# Side-chain swaps in a minibinder against thymocyte nuclear protein 1

The binder covers a surface of thymocyte nuclear protein 1 made of short helical stretches and loops, rich in arginine and lysine with aromatic side chains among them. All structures and outcomes here are computed, and none has been tested experimentally.

Target sequence: MNRKRPRSPAGVQYWLMKSEPNKFSIDDLKKCTRSPWDGVRNYAARNNMKLMKVGDCVLFYHSNAKPSGVVGLASVVKTAYPDHTALDPKSEYYDARASKKNPWEMVDVQFEEKFASIVSLEELKKEKKLQAMQLFSQSRLSVQPVEKSEYDHVVSLGRKK

Starting binder, 84 residues: DEEEEEIYEFLRRHFDDVEYEDFIEMAEYKLEEDLFDEEDFEDVIDFVRSYANERDARRFRRVFRKLKNPRSLRRLVRFLKRLQ

In silico complex, binder last:
């Protein structure tokens, strides 16, 4: 399903954001409380970040993990601004093409909640209410919108852990 | 050419004016330094899939892949910019 969003939505928006736990985990976010969400290098994901507003709700997803899945919740606390890691040759997120005009952006997120255990990708796949999520159709998309009903359902699954 | 026209018609059907301009900006960035590789190709497809259904995105993928080198892709971008 196509999930195009208005550029200025009226209410709180809901997102799923993927992070590899060996690089930045929910525990790392909990420890620092607030963190930039840097290193996004996919244009679709970058465009989704540009739509975020302070107070938007985030499903924190651990990717490339055993298991992968939603591990907790975060919130957006700073809207999109230039991602300086694109310009740093020492960064793993360096992009030589960004030196002329850096198109990459980041937001800041704040830790909200860690579930007692992960809501795994396999568990999420079993949920008929979640079948339309871009999580299942666009595996490369690390920042994606979710519907409020999808967000609420995943939260309910996580709080039952 | 035929591929360029088909891509233009696809973009006008699925993208509004702002999204069309975003596509061009992305394509110009991706073509910088003649570095367009398979990951760049897939990133363009990811972008298209945000606005078009799975079937139409697969059709776009087939047509877009026929533009096999940076010169063909630069011609496409110039063509799309003229039609803004």
């Amino acid at each position: 399903m196509n999930r195009k969003r208005p550029r200025s939505p009226a209410g709180v928006q809901y997102w799923l954001m993927k992070s590899e736990p060996n690089k930045f985990s929910i525990d790392d976010l909990k420890k620092c409380t607030r963190s930039p969400w840097d290193g996004v290098r996919n244009y679709a994901a970058r465009n989704n970040m540009k739509l975020m507003k302070v107070g938007d709700c985030v499903l924190f997803y651990h990717s490339n993990a055993k298991p992968s899945g939603v591990v907790g919740l975060a919130s957006v606390v700073k809207t999109a601004y230039p991602d300086h890691t694109a310009l740093d040759p020492k960064s793993e997120y360096y992009d030589a093409r960004a030196s002329k005009k850096n198109p990459w952006e980041m937001v800041d997120v704040q830790f909200e909640e860690k579930f007692a255990s992960i809501v795994s990708l396999e568990e999420l796949k079993k949920e008929k209410k979640l079948q339309a999520m871009q999580l299942f159709s666009q595996s490369r998309l690390s920042v994606q919108p979710v519907e409020k009903s999808e967000y609420d359902h995943v939260v309910s699954l996580g709080r039952k852990k | 050419d035929e591929e360029e026209e088909e891509i233009y018609e696809f973009l006008r059907r699925h993208f509004d004016d702002v999204e069309y301009e975003d596509f061009i900006e992305m394509a110009e960035y991706k073509l910088e330094e003649d570095l367009f590789d398979e990951e760049d190709f897939e990133d363009v497809i990811d972008f298209v899939r945000s606005y078009a259904n799975e079937r139409d995105a697969r059709r776009f993928r087939r047509v877009f892949r026929k533009l096999k080198n940076p010169r063909s892709l630069r011609r496409l971008v110039r063509f799309l910019k003229r039609l803004q």

On the target, the site runs from an N-terminal segment (Asn2, Lys4, Arg7) across Asn42 to Asn47, with Asp95 to Trp104 and Gln134 to Arg140 alongside. Each trial makes swaps in the binder and compares the variant with the current lead, initially the starting design.

## Trial 1: R13E

R13E is predicted to preserve affinity for the target, and the current lead stays. Neither arginine nor glutamate at this helix 1 position makes steady contact with the target, which probably explains why the charge reversal is tolerated.

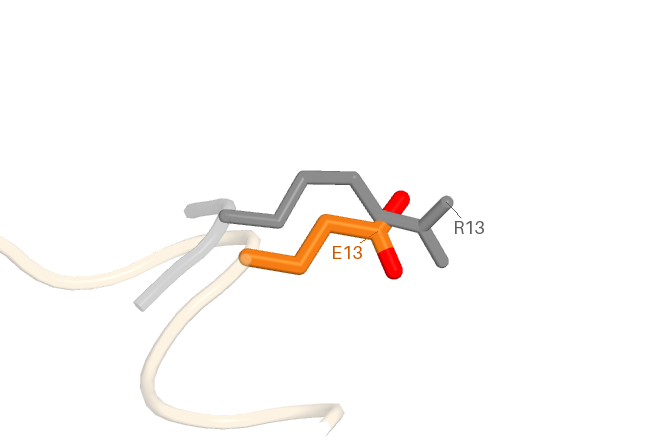
R13E, with no target residue near enough to draw; close-ups show old side chains in gray, new ones in orange and target residues in blue. These views use one predicted model apiece and draw its polar contacts as dashes; the text follows the consensus of the predictions, so the two can differ.

## Trial 2: E42L

The E42L variant is predicted to bind far worse and is dropped. Binder Glu42, in helix 3, lies against target Arg140, and with leucine the binder has no reliable placement. Removing an acid beside arginine may contribute, but one packing contact hardly explains so large an effect.

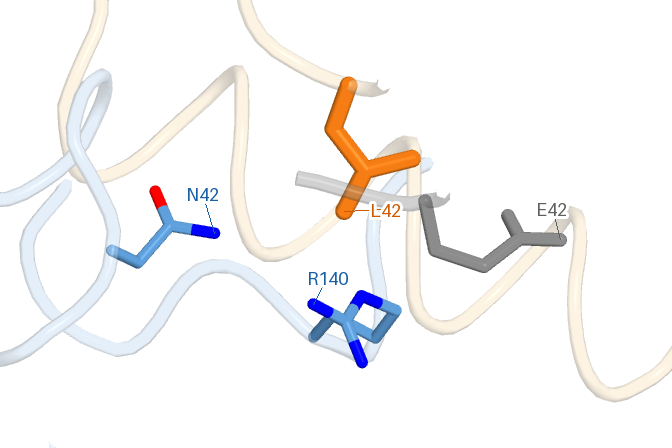
E42L overlaid on the current lead's pose, with target Asn42 and Arg140.

## Trial 3: D16G + E39K + E42D

Against the current lead, D16G + E39K + E42D is predicted to be weaker and is set aside. Glycine removes the salt bridges from binder loop residue Asp16 to target Lys4 and Arg7. In helix 3, Lys39 makes no steady contact and the shorter Asp42 only grazes target Arg140. Binder Glu19 also loses its bridge to target Lys4, so poorer charge pairing is a plausible cause.

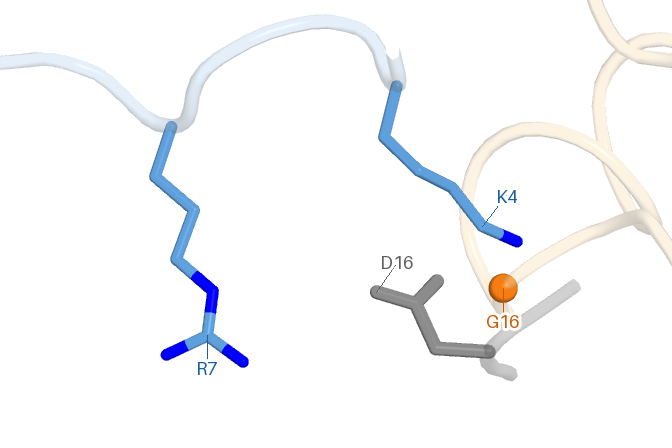
D16G with target Lys4 and Arg7.

## Trial 4: V18E + L35E + E42Y + R49A

Computationally, the binder carrying V18E + L35E + E42Y + R49A binds less well than the current lead, which is retained. Binder Val18, Leu35 and Glu42 rest against target Arg7, Arg97 and Arg140, respectively, while binder Arg49 hydrogen-bonds to the backbone of target Ser137 and packs against Gln138. No replacement holds a steady contact. Placing glutamate near arginine evidently does not guarantee a salt bridge.

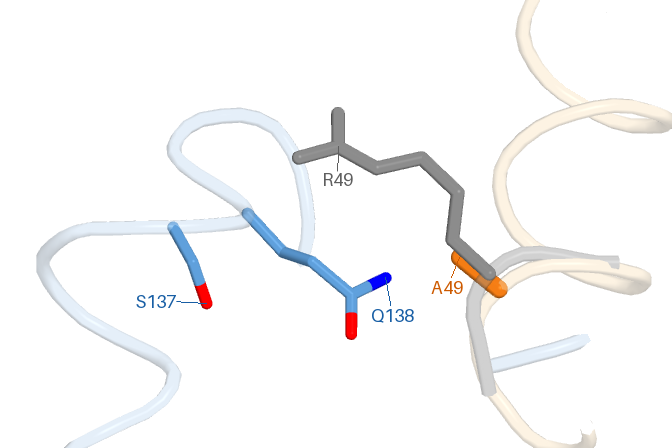
R49A with target Ser137 and Gln138.

## Trial 5: D40L + E42S + D46S

Introducing D40L + E42S + D46S greatly decreases predicted affinity, and the swaps are discarded. They strip acids from helix 3, where binder Asp40 pairs with target Arg97, and binder Asp46 with target Arg140 and Asn42. The variant has no dependable pose, consistent with a need for negative charge on this face.

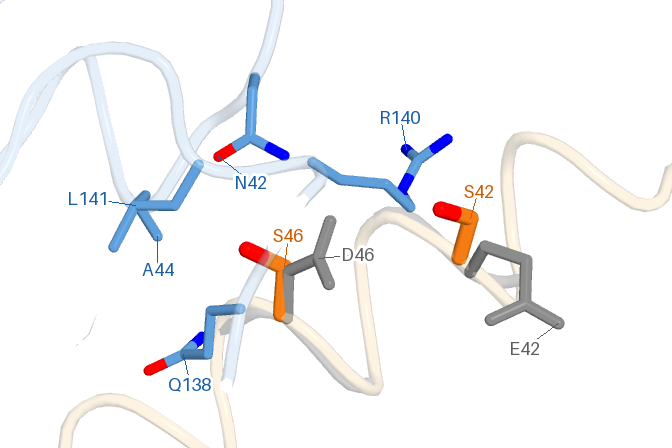
D46S + E42S overlaid on the current lead's pose, with target Asn42, Gln138 and Arg140.

## Trial 6: H14N + Y29H + E33D

Once H14N + Y29H + E33D is introduced, the binder is predicted to bind more tightly and becomes the current lead. In helix 2, His29 keeps much of the tyrosine's packing, against target Tyr43, Arg97, Pro103 and Trp104. It still hydrogen-bonds to target Asp95, but trades bonds to Trp104 and the Ala98 backbone for one to Tyr43.

Binder loop residue Asp33 forms a salt bridge with target Arg97 that the longer glutamate does not, while Asn14 only brushes target Lys4. Binder Asp22 and Glu25 also gain bridges to target Arg46. The improvement cannot be assigned to one swap.

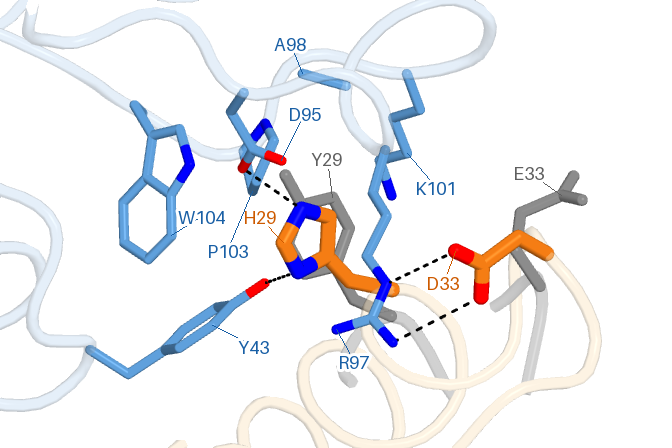
Y29H + E33D with target Tyr43, Asp95, Arg97, Pro103 and Trp104.

## Trial 7: H29Y + D33L + L35M + R49L

H29Y + D33L + L35M + R49L is predicted to reduce affinity sharply and is not kept. No convincing pose emerges. Leucine cannot replace the bridge from binder Asp33 to target Arg97, and tyrosine changes the ring beside target Tyr43. Binder Leu35 meets target Arg97 through its backbone and Arg49 is only marginally engaged, so those swaps are harder to interpret.

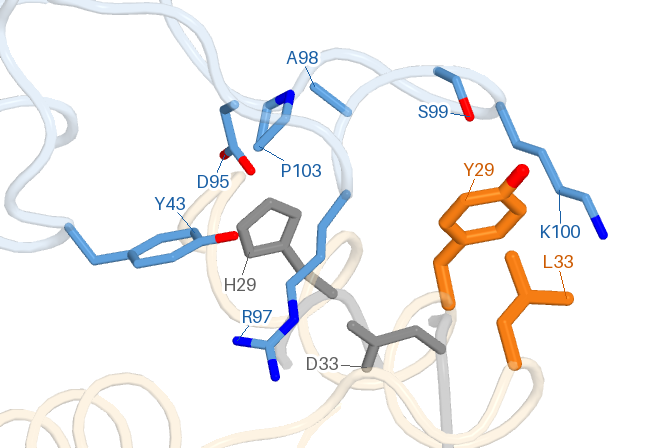
H29Y + D33L overlaid on the current lead's pose, with target Tyr43, Asp95 and Arg97.

## Trial 8: D22G + D43K + A52V

The D22G + D43K + A52V variant is a much poorer binder in the prediction, with no settled placement, and is dropped. Glycine removes the contacts of binder Asp22 with target Arg46 and Asn47 and may loosen helix 2. Lysine puts a like charge where binder Asp43 pairs with target Arg140. Binder Ala52, in a loop, only skims target Asn2.

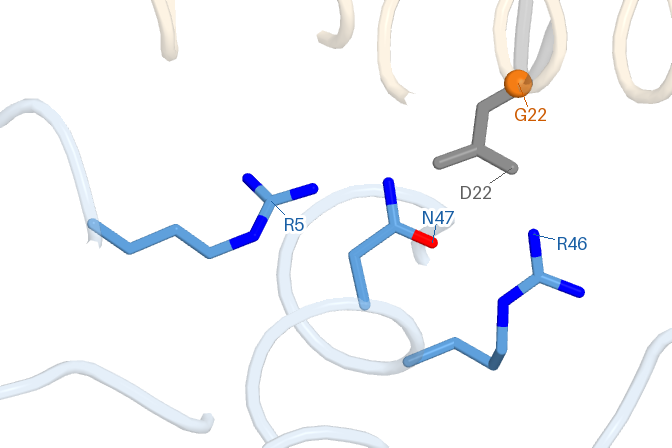
D22G overlaid on the current lead's pose, with target Arg5, Arg46 and Asn47.

## Trial 9: H29Q + D43Q + D46Y

Relative to the current lead, H29Q + D43Q + D46Y is predicted to be far weaker and is rejected. Glutamine can hydrogen-bond but lacks the flat ring that binder His29 sets against target Tyr43, Pro103 and Trp104. The other swaps neutralize the aspartates paired with target Arg140. Either loss could explain why no reliable pose is found.

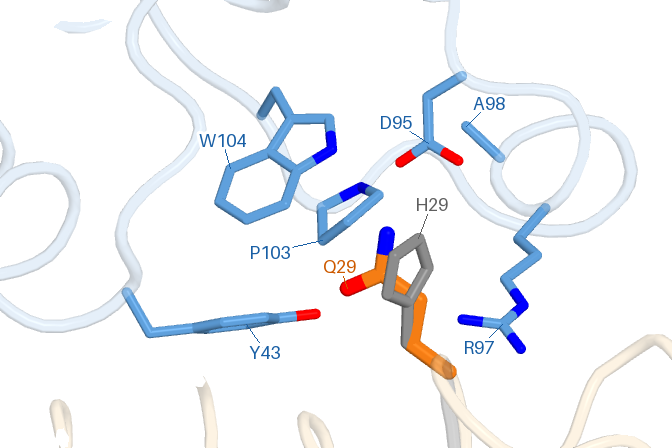
H29Q overlaid on the current lead's pose, with target Tyr43, Asp95, Pro103 and Trp104.

## Trial 10: D22S

Computationally, the binder carrying D22S binds better and takes over as the current lead. Ser22, in helix 2, keeps the hydrogen bond to target Asn47 but gives up the salt bridge to target Arg46. Binder Glu32 also loses its bridge to target Lys100. The contacts do not explain the gain, though this isolated swap shows that the position needs no charge.

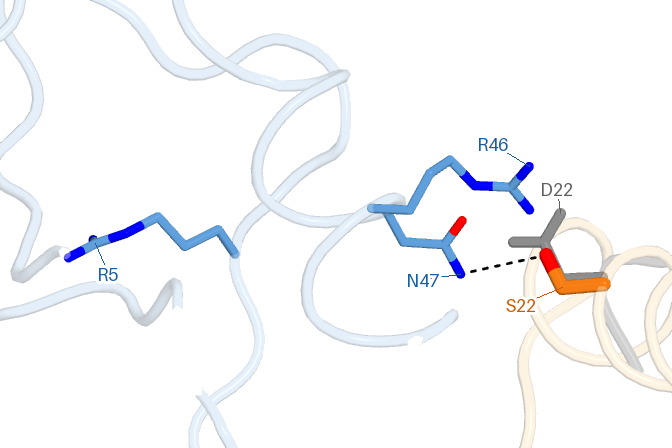
D22S with target Arg5, Arg46 and Asn47.

## Trial 11: F15T + R49A + Y51H

Introducing F15T + R49A + Y51H lowers predicted affinity by a wide margin, so the current lead stands. Binder Tyr51, at the end of helix 3, packs against target Lys4 and Ala44 and hydrogen-bonds to Asn2 and Asn47. The smaller histidine sustains none of this, which may be the main cost. Ala49 also loses a backbone hydrogen bond to target Gln138, and Thr15 loses a faint contact with target Lys4.

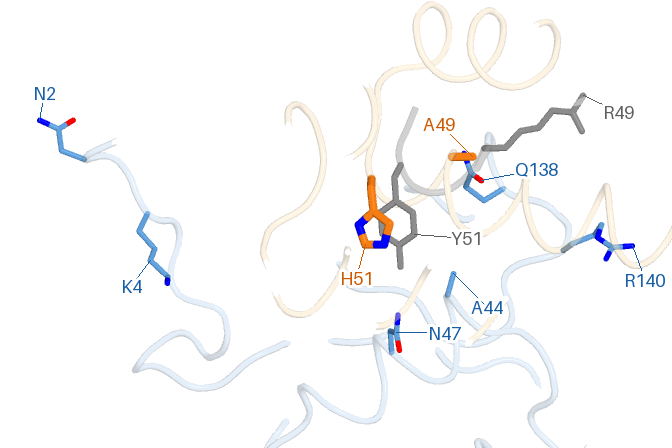
Y51H + R49A with target Asn2, Lys4, Ala44, Asn47 and Gln138.

## Trial 12: R12V + D16T + P70V

With R12V + D16T + P70V, the binder is predicted to be neither tighter nor weaker, and the swaps are not adopted. Val12 gains packing against target Asn2 and Arg3, while Thr16 exchanges a salt bridge to target Arg7 for packing against Lys4. Binder Val18 and Glu19 also lose hold of target Arg7, and position 70 stays out of contact. Gains and losses along the target's N-terminal segment appear to cancel.

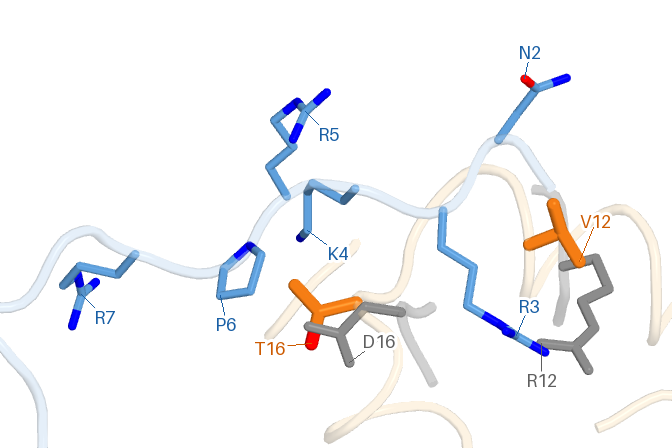
D16T + R12V with target Asn2, Arg3, Lys4 and Arg7.

## Trial 13: E5R + E42Q + F47Y + S50A

E5R + E42Q + F47Y + S50A is predicted to enhance affinity, and all four swaps enter the current lead. Binder Tyr47, in helix 3, keeps the phenylalanine's packing against target Tyr43 and Ala44 and adds a hydrogen bond to target Asn47, plausibly through its hydroxyl. Ala50, a good helix former, replaces the serine's glancing contacts with a backbone hydrogen bond to target Gln134.

Binder Gln42 lightly touches target Arg140, where glutamate no longer has steady contact, and position 5 makes none before or after. Positions 47 and 50 are the likeliest contributors, but neither is tested alone.

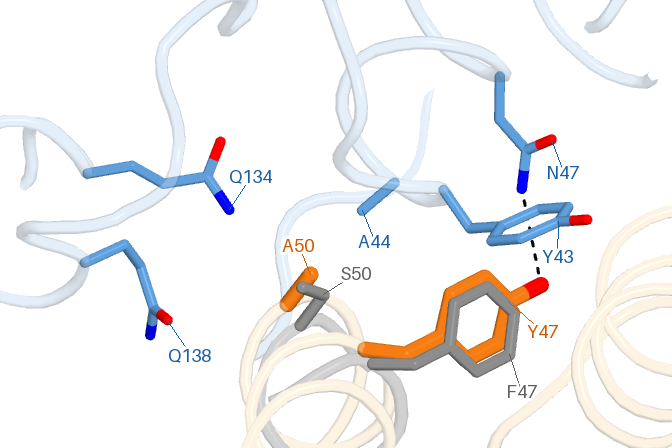
F47Y + S50A with target Tyr43, Ala44, Asn47 and Gln134.

## Trial 14: F15P + M26F + D43Y

The F15P + M26F + D43Y variant is dropped, with far worse predicted binding and no trustworthy pose. Proline constrains the binder loop near target Lys4, and phenylalanine puts a rigid ring where flexible Met26 packs against target Tyr43. Tyrosine removes the salt bridge from binder Asp43 to target Arg140. Any of these could contribute.

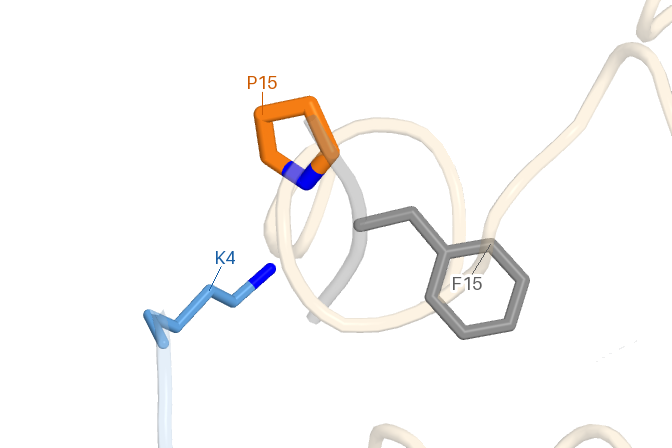
F15P overlaid on the current lead's pose, with target Lys4.

## Trial 15: S22D + H29Y + R49Q

Against the current lead, S22D + H29Y + R49Q is predicted to be much weaker and is not carried forward. Binder Asp22 keeps the hydrogen bond to target Asn47, and Gln49 the backbone bond to target Gln138. Binder Tyr29 bonds to target Asp95, Trp104 and the Ala98 backbone but lacks the histidine's contacts with Tyr43. Binder Glu25 also loses target Tyr43 and Arg46. The larger ring may shift helix 2 in this design, although reversing the favorable D22S swap may matter too.

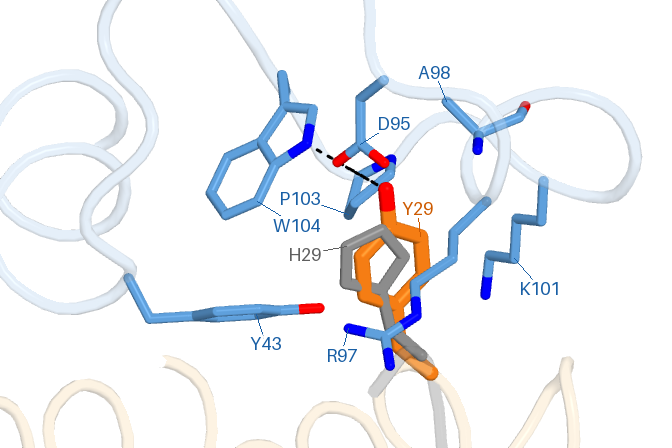
H29Y with target Tyr43, Asp95, Arg97, Ala98 and Trp104.

## Trial 16: E25N + R49E + Y51E

Computationally, the binder carrying E25N + R49E + Y51E binds far less well and is discarded. Its placement is uncertain. Asparagine cannot keep the salt bridge from binder Glu25 to target Arg46, and Glu51 lacks the ring that packs against target Ala44. Position 49 reverses charge beside target Gln138. The extra acids do not compensate, despite the basic surface.

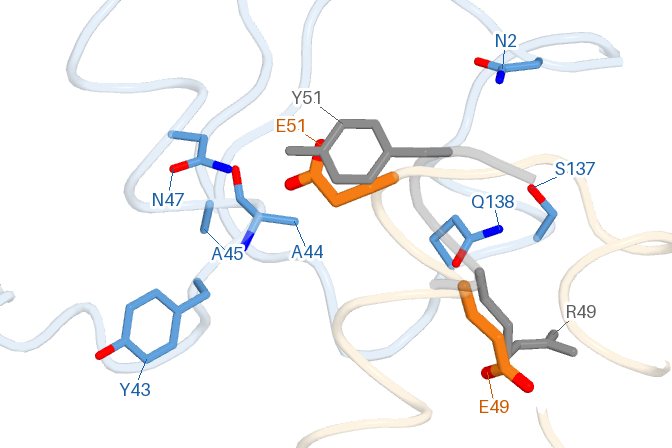
Y51E + R49E overlaid on the current lead's pose, with target Asn2, Ala44, Asn47 and Gln138.

## Trial 17: K30R + L35F + Y47Q

Introducing K30R + L35F + Y47Q greatly decreases predicted affinity and leaves no credible pose, so the current lead is kept. Glutamine removes the ring of binder Tyr47 from target Tyr43 and Ala44. Binder Lys30 and Leu35 hydrogen-bond to target Arg97 through their backbones. Bulkier side chains might disturb that arrangement, and Arg30 retains a like charge nearby.

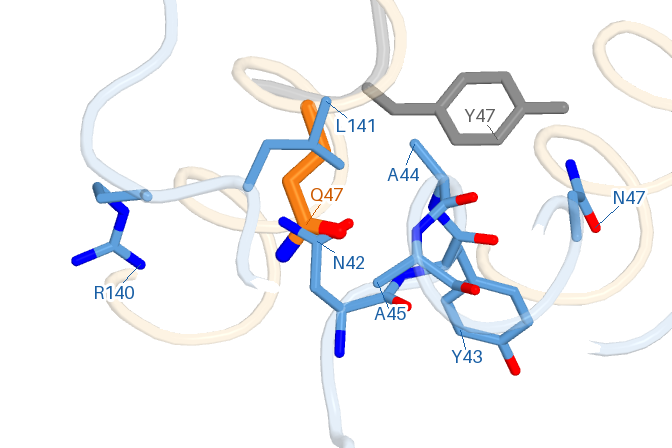
Y47Q overlaid on the current lead's pose, with target Tyr43, Ala44 and Asn47.

## The final design

The best design comes from trial 13 and carries E5R + H14N + D22S + Y29H + E33D + E42Q + F47Y + S50A. It is predicted to bind far better than the starting design, with a confidently modelled interface.

Final sequence: DEEEREIYEFLRRNFDDVEYESFIEMAEHKLEDDLFDEEDFQDVIDYVRAYANERDARRFRRVFRKLKNPRSLRRLVRFLKRLQ

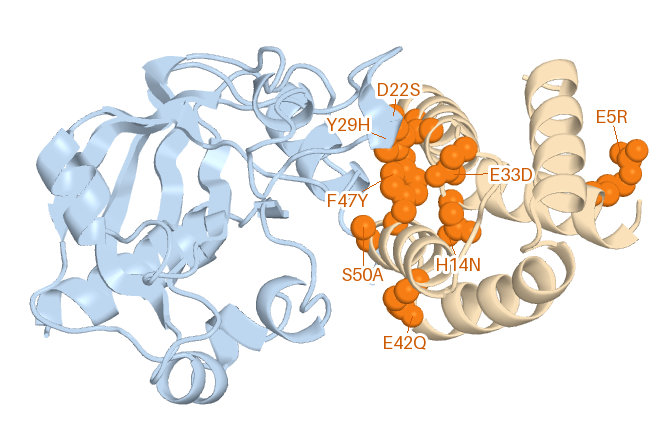
The final complex, with the target in pale blue, the binder in pale orange and side chains that differ from the start as orange spheres.

## What the target wants from a binder

The predictions favor close packing around target Tyr43 and Ala44, supplied by binder Met26 and by rings that also hydrogen-bond: His29, Tyr47 and Tyr51. At binder position 22, facing target Asn47, they prefer small, neutral serine to aspartate.

Around this center, they favor acids that reach specific basic partners. Binder Glu25 pairs with target Arg46, Asp33 and Asp40 with target Arg97, and Asp43 and Asp46 with target Arg140. Binder Asp16 and Glu19 engage the target's N-terminal segment, where contacts appear more interchangeable. Binder positions 30, 35, 49, 50 and 51 add backbone hydrogen bonds, and every variant that replaces Arg49 fares worse.

The predictions argue against removing the central rings, replacing the aspartates that face target Arg97 and Arg140, or adding acids indiscriminately. Binder position 42 accommodates glutamate or glutamine, whereas leucine is strongly disfavored. Only R13E, E42L and D22S are tested alone, so the other preferences are inferences from combined swaps.